# Nanobody edits against a DUF2249 domain-containing protein

Target, a DUF2249 domain-containing protein from Thermoprotei: MTKYRLRVKSAKDLEDKLLVLRGGLKKDDRLEVILSNFYDLPKIPRILIKLGFSLIRAHELPNGDVVMEIVFRFPPRKV

Starting nanobody, numbered sequentially along the chain: QVQLVESGGGLVQAGDSLRLSCAASGLTFEDYVMGWFRQAPGREREFVASIRNPDSTSYGTDSVKGRFAISRDNAKNTMYLQMNSLKPEDTAVYYCAAVSLLRDGGLYDYWGQGTQVTVSS

This is the structural model for those sequences.
Amino acid sequence: MTKYRLRVKSAKDLEDKLLVLRGGLKKDDRLEVILSNFYDLPKIPRILIKLGFSLIRAHELPNGDVVMEIVFRFPPRKV
Amino acid sequence: QVQLVESGGGLVQAGDSLRLSCAASGLTFEDYVMGWFRQAPGREREFVASIRNPDSTSYGTDSVKGRFAISRDNAKNTMYLQMNSLKPEDTAVYYCAAVSLLRDGGLYDYWGQGTQVTVSS
Repeated sequence: MTKYRLRVKSAKDLEDKLLVLRGGLKKDDRLEVILSNFYDLPKIPRILIKLGFSLIRAHELPNGDVVMEIVFRFPPRKV
Repeated sequence: QVQLVESGGGLVQAGDSLRLSCAASGLTFEDYVMGWFRQAPGREREFVASIRNPDSTSYGTDSVKGRFAISRDNAKNTMYLQMNSLKPEDTAVYYCAAVSLLRDGGLYDYWGQGTQVTVSS
């Protein structure tokens, strides 16, 4: 399993970066995501499901950033 | 001093083809997943395609996948988007992006300034 780290400013920023990165990820690759916009947190589950990621854990840092561990579970089907 | 420069945009008619290029400098090109996004006036930027290597590509919609082909030439530090059977709805500014796959490092992402593609009916 491979671990990468992303820093994102918003849910849209996360979606765009995951769309690019997904082309280079393998099933079960892990990412640590640091989201600096706490107010976007409710949007995150839908984006992850849509793009084939599972949320493993999340916690808030004292500075208000949210740290999430996500795993690429469902690569797009080629058929 | 990373720089991504798009080229190859222009005004074409529906049904035409264009090839966009994204020339990269100031980075180790093969360490990046490369991508294309587009943005039409009044709309959010949307994902078009990405490439890690020839066997690892992704497309935003089935319509794009059937008409567009992303490629890269690491020897030239350049990514391409071959756009065939262009439609008026493909009209947008096209941006290239580079996103790093560093194992234990921070994320590095870079964006170009864009190239206009206009498809008239």

All structures and outcomes here were computed predictions, not laboratory measurements.

1. Incorporating V to I at position 99, in CDR3, was predicted to boost affinity. Valine had rested against the target's helical V20 and L21. Isoleucine kept both and reached target K17, so its extra carbon probably filled the space more completely. This candidate became the parent, the design on which further edits were made.

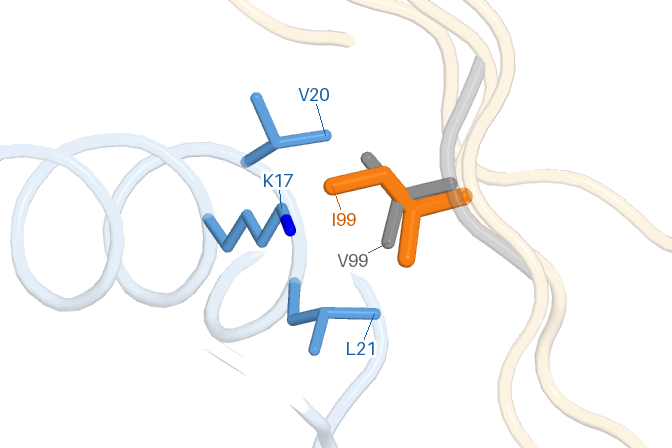
V to I at position 99, with the old side chain gray, the new one orange, and target K17, V20 and L21 blue. The close-ups each come from a single predicted structure, whose polar contacts are dashed; a bond that most other predictions lack is treated as absent in the text.

2. The candidate with G to Y at position 35 (CDR1) and R to K at position 52 (CDR2) bound far more weakly than the parent in the prediction. Binder G35 had grazed target V20, and R52 had leaned on target G24. The candidate could not be placed reliably, so crowding by tyrosine was only a possible cause.

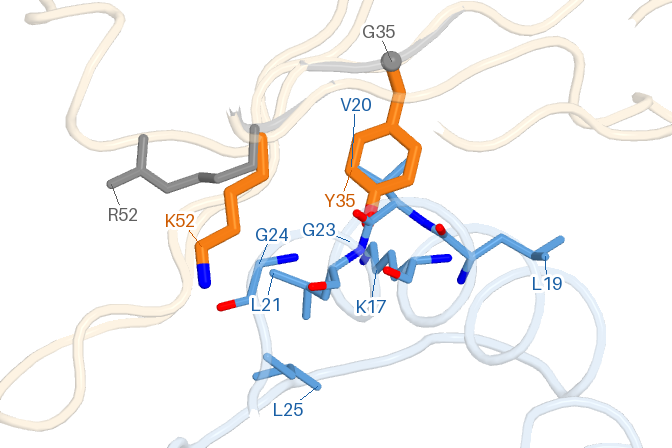
G to Y at position 35 and R to K at position 52, overlaid on the parent's pose near target V20 and G24.

3. With S to Y at position 50 (CDR2) and L to W at position 107 (CDR3) in place, predicted binding was far worse. Binder S50 had sat against target V20, and L107 against target R5 and L6. No dependable complex emerged, and either bulky ring might have been responsible.

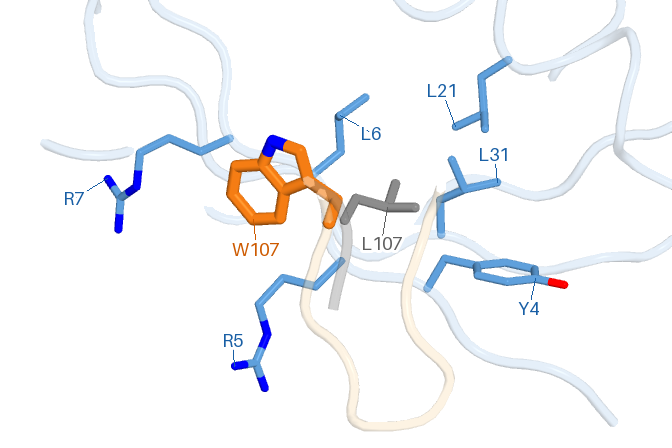
L to W at position 107, near target R5, L6 and R7.

4. With L to Y at position 102 and L to A at position 107, both in CDR3, the candidate ranked alongside the parent in predicted binding. Position 102 stayed peripheral, brushing target R5 instead of Y4. Alanine kept target L6 but lost the packing and backbone hydrogen bond with R5, suggesting that leucine's bulk was dispensable. Neither edit was kept.

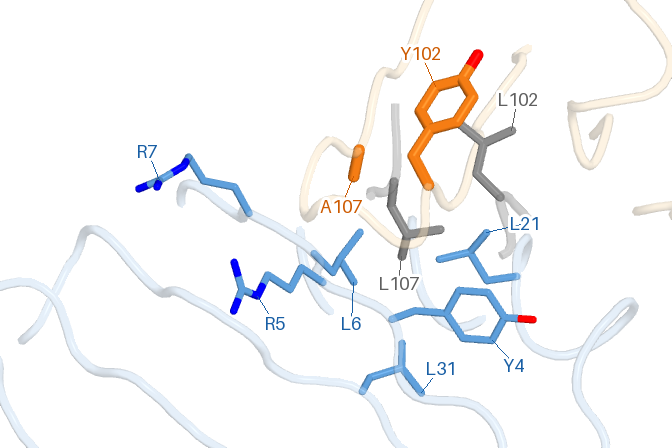
L to Y at position 102 and L to A at position 107, near target Y4, R5 and L6.

5. When S to R at position 50 was made alone, predicted binding went down sharply. Serine had fitted against target V20, whereas the arginine candidate had no trustworthy pose. A long, charged side chain probably could not fit beside this hydrophobic part of the helix.

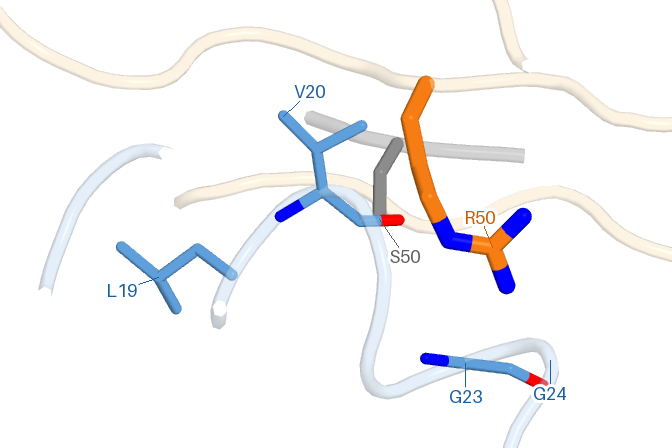
S to R at position 50, near target L19, V20 and G23.

6. Incorporating L to F at position 107 left predicted affinity about unchanged. Phenylalanine covered target R5 and L6, as leucine had, and added R7, but the backbone hydrogen bond with R5 disappeared. More hydrophobic surface along this strand apparently offered no net gain, and the parent stayed.

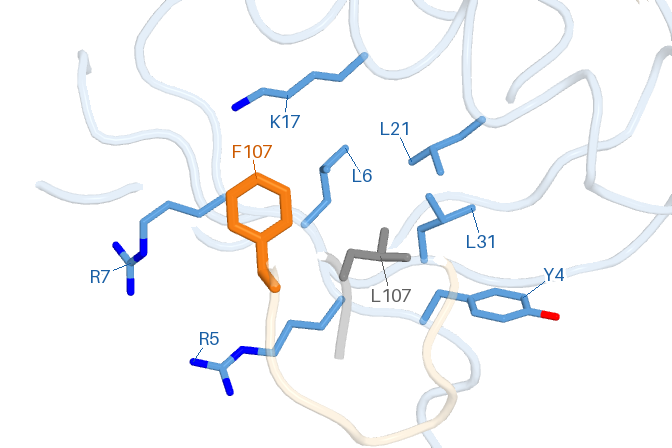
L to F at position 107, near target R5, L6 and R7.

7. Versus the parent, the candidate with I to R at position 99 and D to L at position 109 (CDR3) was predicted to bind far more weakly. The edits removed the isoleucine lying on target K17, V20 and L21, and the aspartate forming a salt bridge with K17. The new pose was uncertain, but arginine plausibly suited neither the hydrophobic patch nor the nearby lysine.

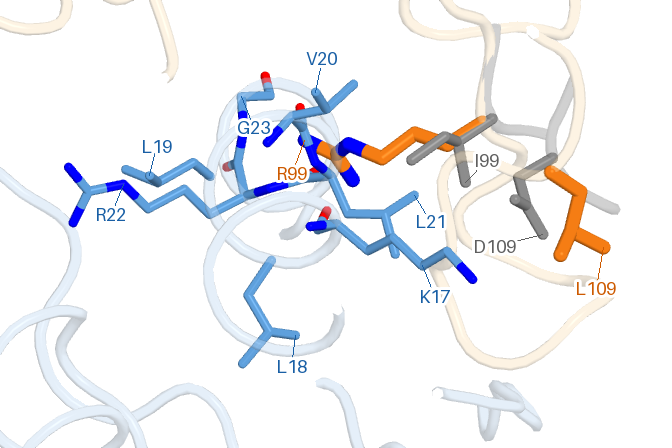
I to R at position 99 and D to L at position 109, overlaid on the parent's pose near target K17, V20 and L21.

8. With D to Q at position 55 (CDR2) and I to W at position 99 in place, the binder was expected to bind far worse. The parent's D55 backbone had hydrogen-bonded to target K78, while its I99 nestled against the helix. Tryptophan may have been too large there, though without a credible pose or separate edits this remained an inference.

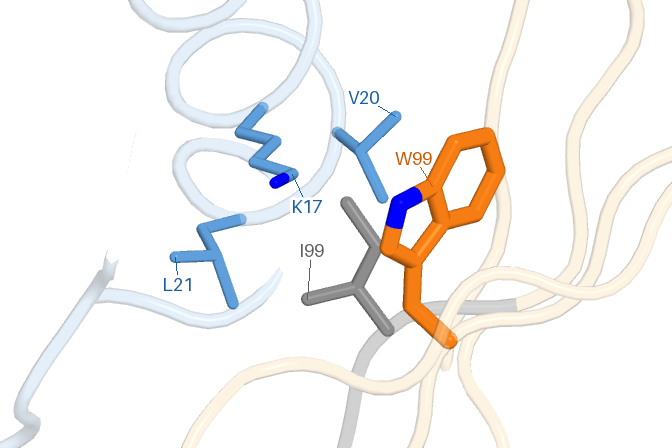
I to W at position 99, near target K17, V20 and L21.

9. With L to N at position 107, the candidate ranked above the parent in predicted binding. Asparagine still lay against target R5 and L6, and a hydrogen bond to the R7 backbone replaced the one with R5. A neutral amide probably suited the strand's exposed backbone. Elsewhere, binder S50 gained a hydrogen bond to the target's V20 backbone, while D55 lost its bond to target K78. The edit was carried forward.

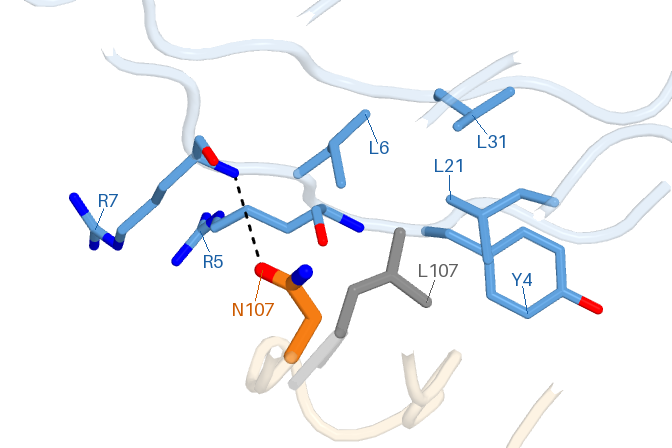
L to N at position 107, near target R5, L6 and R7.

10. When R to K at position 103 and D to L at position 109 were made in CDR3, predicted binding went up. Lysine kept target Y4 but let go of T2. Leucine gave up the salt bridge with target K17 and lay across D16 and K17. Both edits were kept, and neither could be credited alone. The salt bridge was evidently dispensable, which pointed to R99 as the likelier problem in candidate 7.

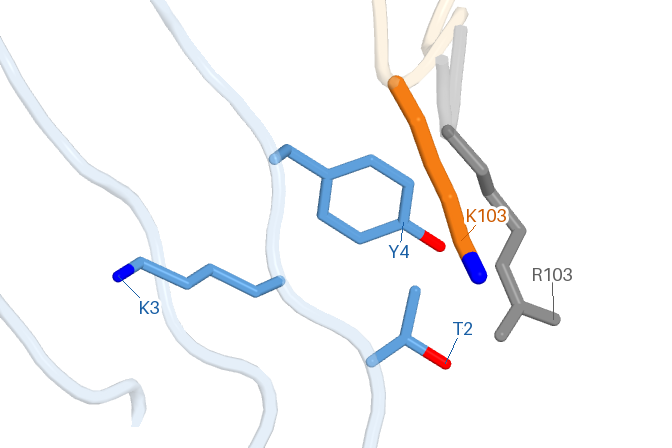
R to K at position 103, near target T2, K3 and Y4.

11. Incorporating M to I at position 34 (CDR1) and N to D at position 107 was predicted to reduce affinity. Position 34 only skimmed target V20 either way. Aspartate kept a backbone hydrogen bond to target K17 but shifted from L6 to R7, and binder L101 lost target L21. That lost hydrophobic packing may have mattered, but either edit could have caused it.

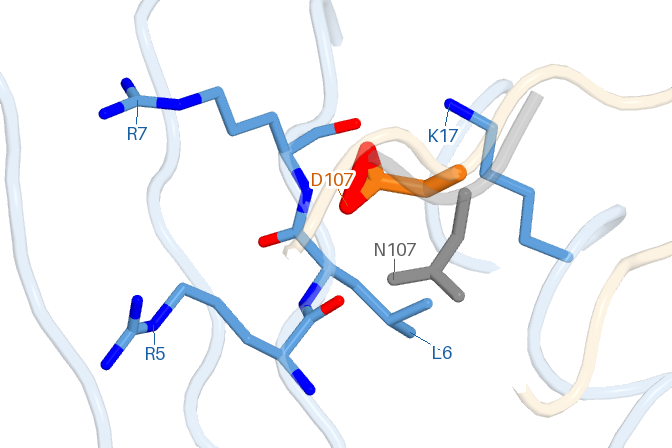
N to D at position 107, near target L6, R7 and K17.

12. The candidate with R to T at position 52 was modelled as a weaker binder than the parent. Both residues touched target G24, so the local contact did not explain the drop. Binder V33 lost target G23, and binder F37 and S50 lost target L19, while other framework contacts returned. Arginine may have helped seat the helix.

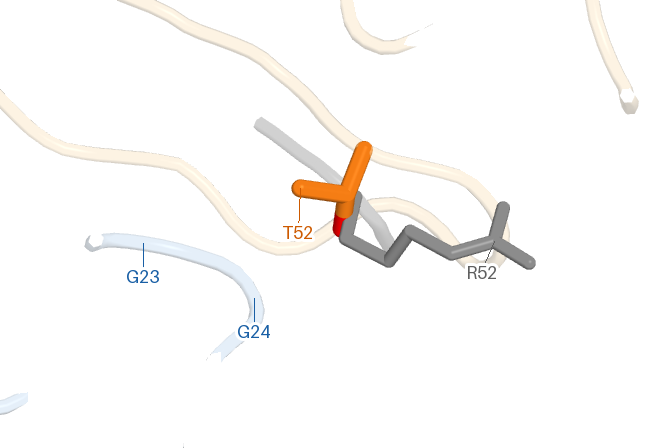
R to T at position 52, near target G23 and G24.

13. With S to I at position 58 (CDR2) and G to V at position 105 (CDR3) in place, the binder was predicted to bind better. Isoleucine exchanged serine's hydrogen bond to target R22 for packing against R22, G23 and P76. Valine reached target R5, where glycine had made no lasting contact. Added nonpolar surface at either site could have helped, and both edits entered the parent.

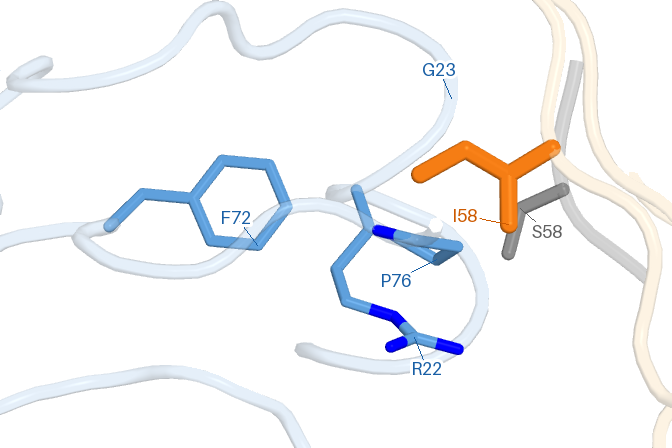
S to I at position 58, near target R22, G23 and P76.

14. With S to I at position 100 and L to Y at position 101, both in CDR3, the candidate ranked below the parent in predicted binding. Position 100 stayed at the fringe of target L21. Tyrosine retained leucine's contacts with target Y4, L21 and G24 and added hydrogen bonds to Y4 and the G24 backbone. These richer contacts did not account for the decline.

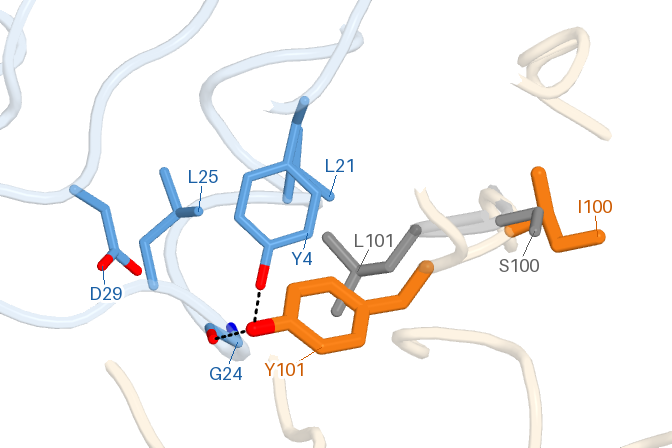
S to I at position 100 and L to Y at position 101, near target Y4, L21 and G24.

15. When L to N at position 101 and G to E at position 106 were made in CDR3, predicted binding rose. Asparagine traded packing against target Y4, L21 and G24 for a hydrogen bond to the G24 backbone. Glutamate formed a salt bridge with target R7, where glycine had lacked a steady partner. The charge pair plausibly helped, although it was never tested alone. Both edits were kept.

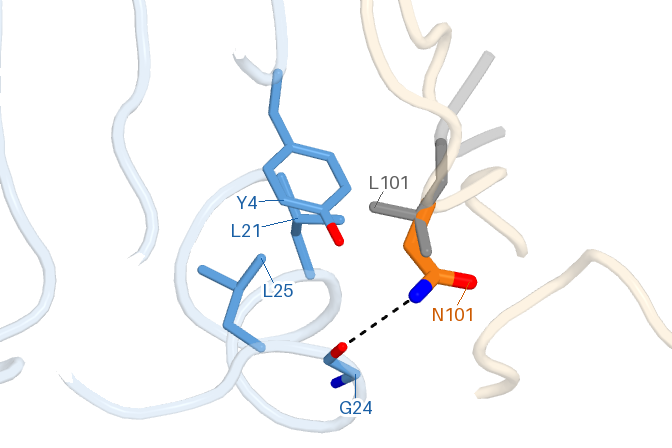
L to N at position 101, near target Y4, L21 and G24.

16. Incorporating I to T at position 99 and N to D at position 107 was predicted to reduce affinity greatly. The smaller, more polar threonine held target V20 and L21 but lost K17. In this parent, N107 had hydrogen-bonded to the target's R5 backbone, whereas aspartate, whose side chain lacks a donor, hardly engaged the strand. Binder D104 also lost a bond to the target's K3 backbone, suggesting a looser hold on both sites.

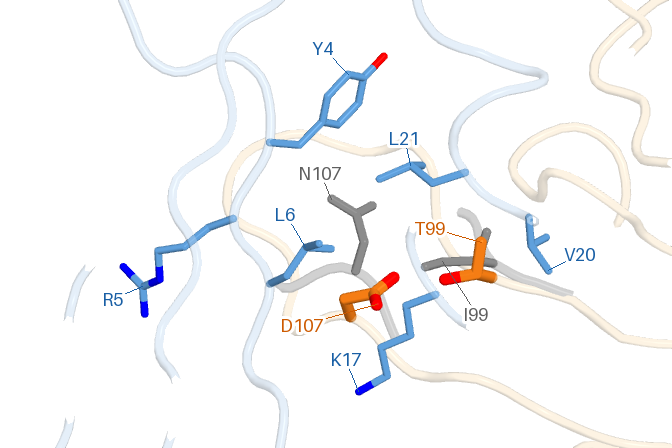
I to T at position 99 and N to D at position 107, near target R5, K17, V20 and L21.

17. The candidate with S to D at position 56 (CDR2) and the parent were predicted to bind about equally. Serine had only brushed target G23 and K78, and aspartate made a salt bridge with K78. A probably exposed charge pair may have gained little over contact with water. The edit was dropped.

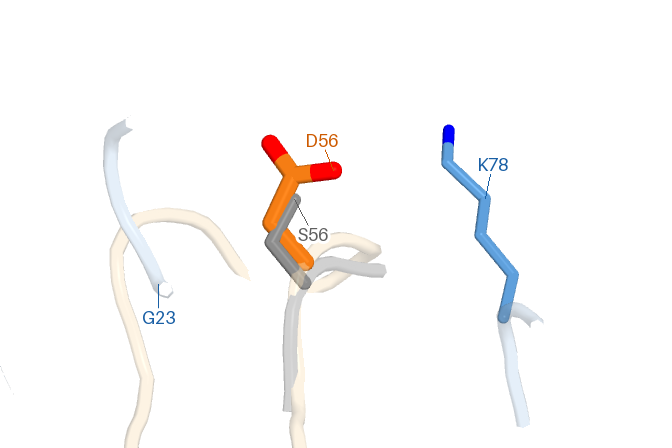
S to D at position 56, near target G23 and K78.

18. With S to M at position 56 in place, expected binding was about the same. Methionine settled against target G24 and binder I58 regained target G23, but binder F37 lost target D16 and binder R45 lost its backbone bond to target K12. The gains and losses may have cancelled, and the parent stayed.

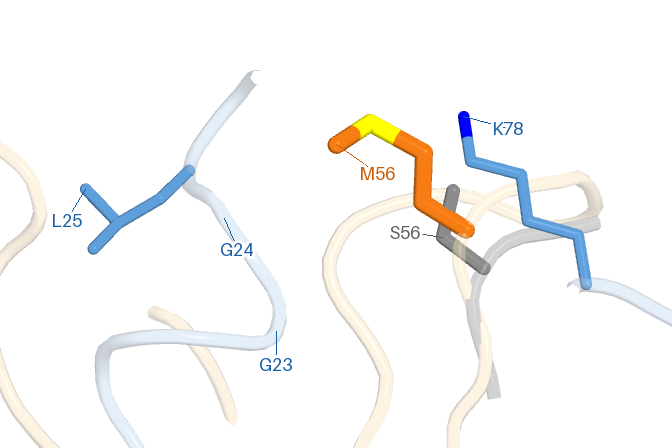
S to M at position 56, near target G23, G24 and K78.

The best design was candidate 15, predicted to bind far better than the start and modelled with a confident interface: QVQLVESGGGLVQAGDSLRLSCAASGLTFEDYVMGWFRQAPGREREFVASIRNPDSTIYGTDSVKGRFAISRDNAKNTMYLQMNSLKPEDTAVYYCAAISNLKDVENYLYWGQGTQVTVSS

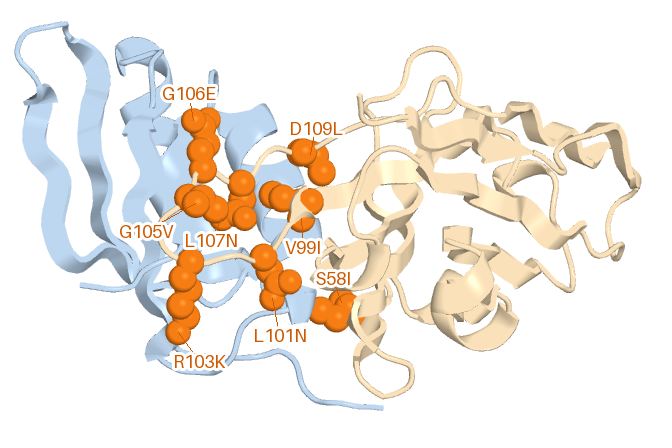
The final complex, with the target pale blue, the binder pale orange and side chains that differ from the start as orange spheres.

The predictions favored a binder that covered the target's helix around D16 to G24 with hydrophobic side chains: V33, F37, F47, I99, L109 and W111. Isoleucine suited position 99 best, and leucine could replace the charged residue at 109. Around this core, binder R45 paired with target D16, arginine outperformed threonine at 52, and a nonpolar I58 reached target R22 and P76.

Along the target's N-terminal stretch, the predictions favored mostly polar partners. Binder D104 and a neutral amide at 107 bonded to the backbone of target K3 and R5, binder K103 lay along target T2 to Y4, and an acidic residue at 106 met target R7. Nearby, binder N101 bonded to the target's G24 backbone. Among the retained edits, only I99 and N107 were shown to help individually.

The predictions disfavored arginine in place of the small S50. They also argued, from paired edits only, against tyrosine at 35, 50 or 101, against charged, polar or oversized residues at 99, and against aspartate at 107. Extra contacts at 56 brought no predicted benefit.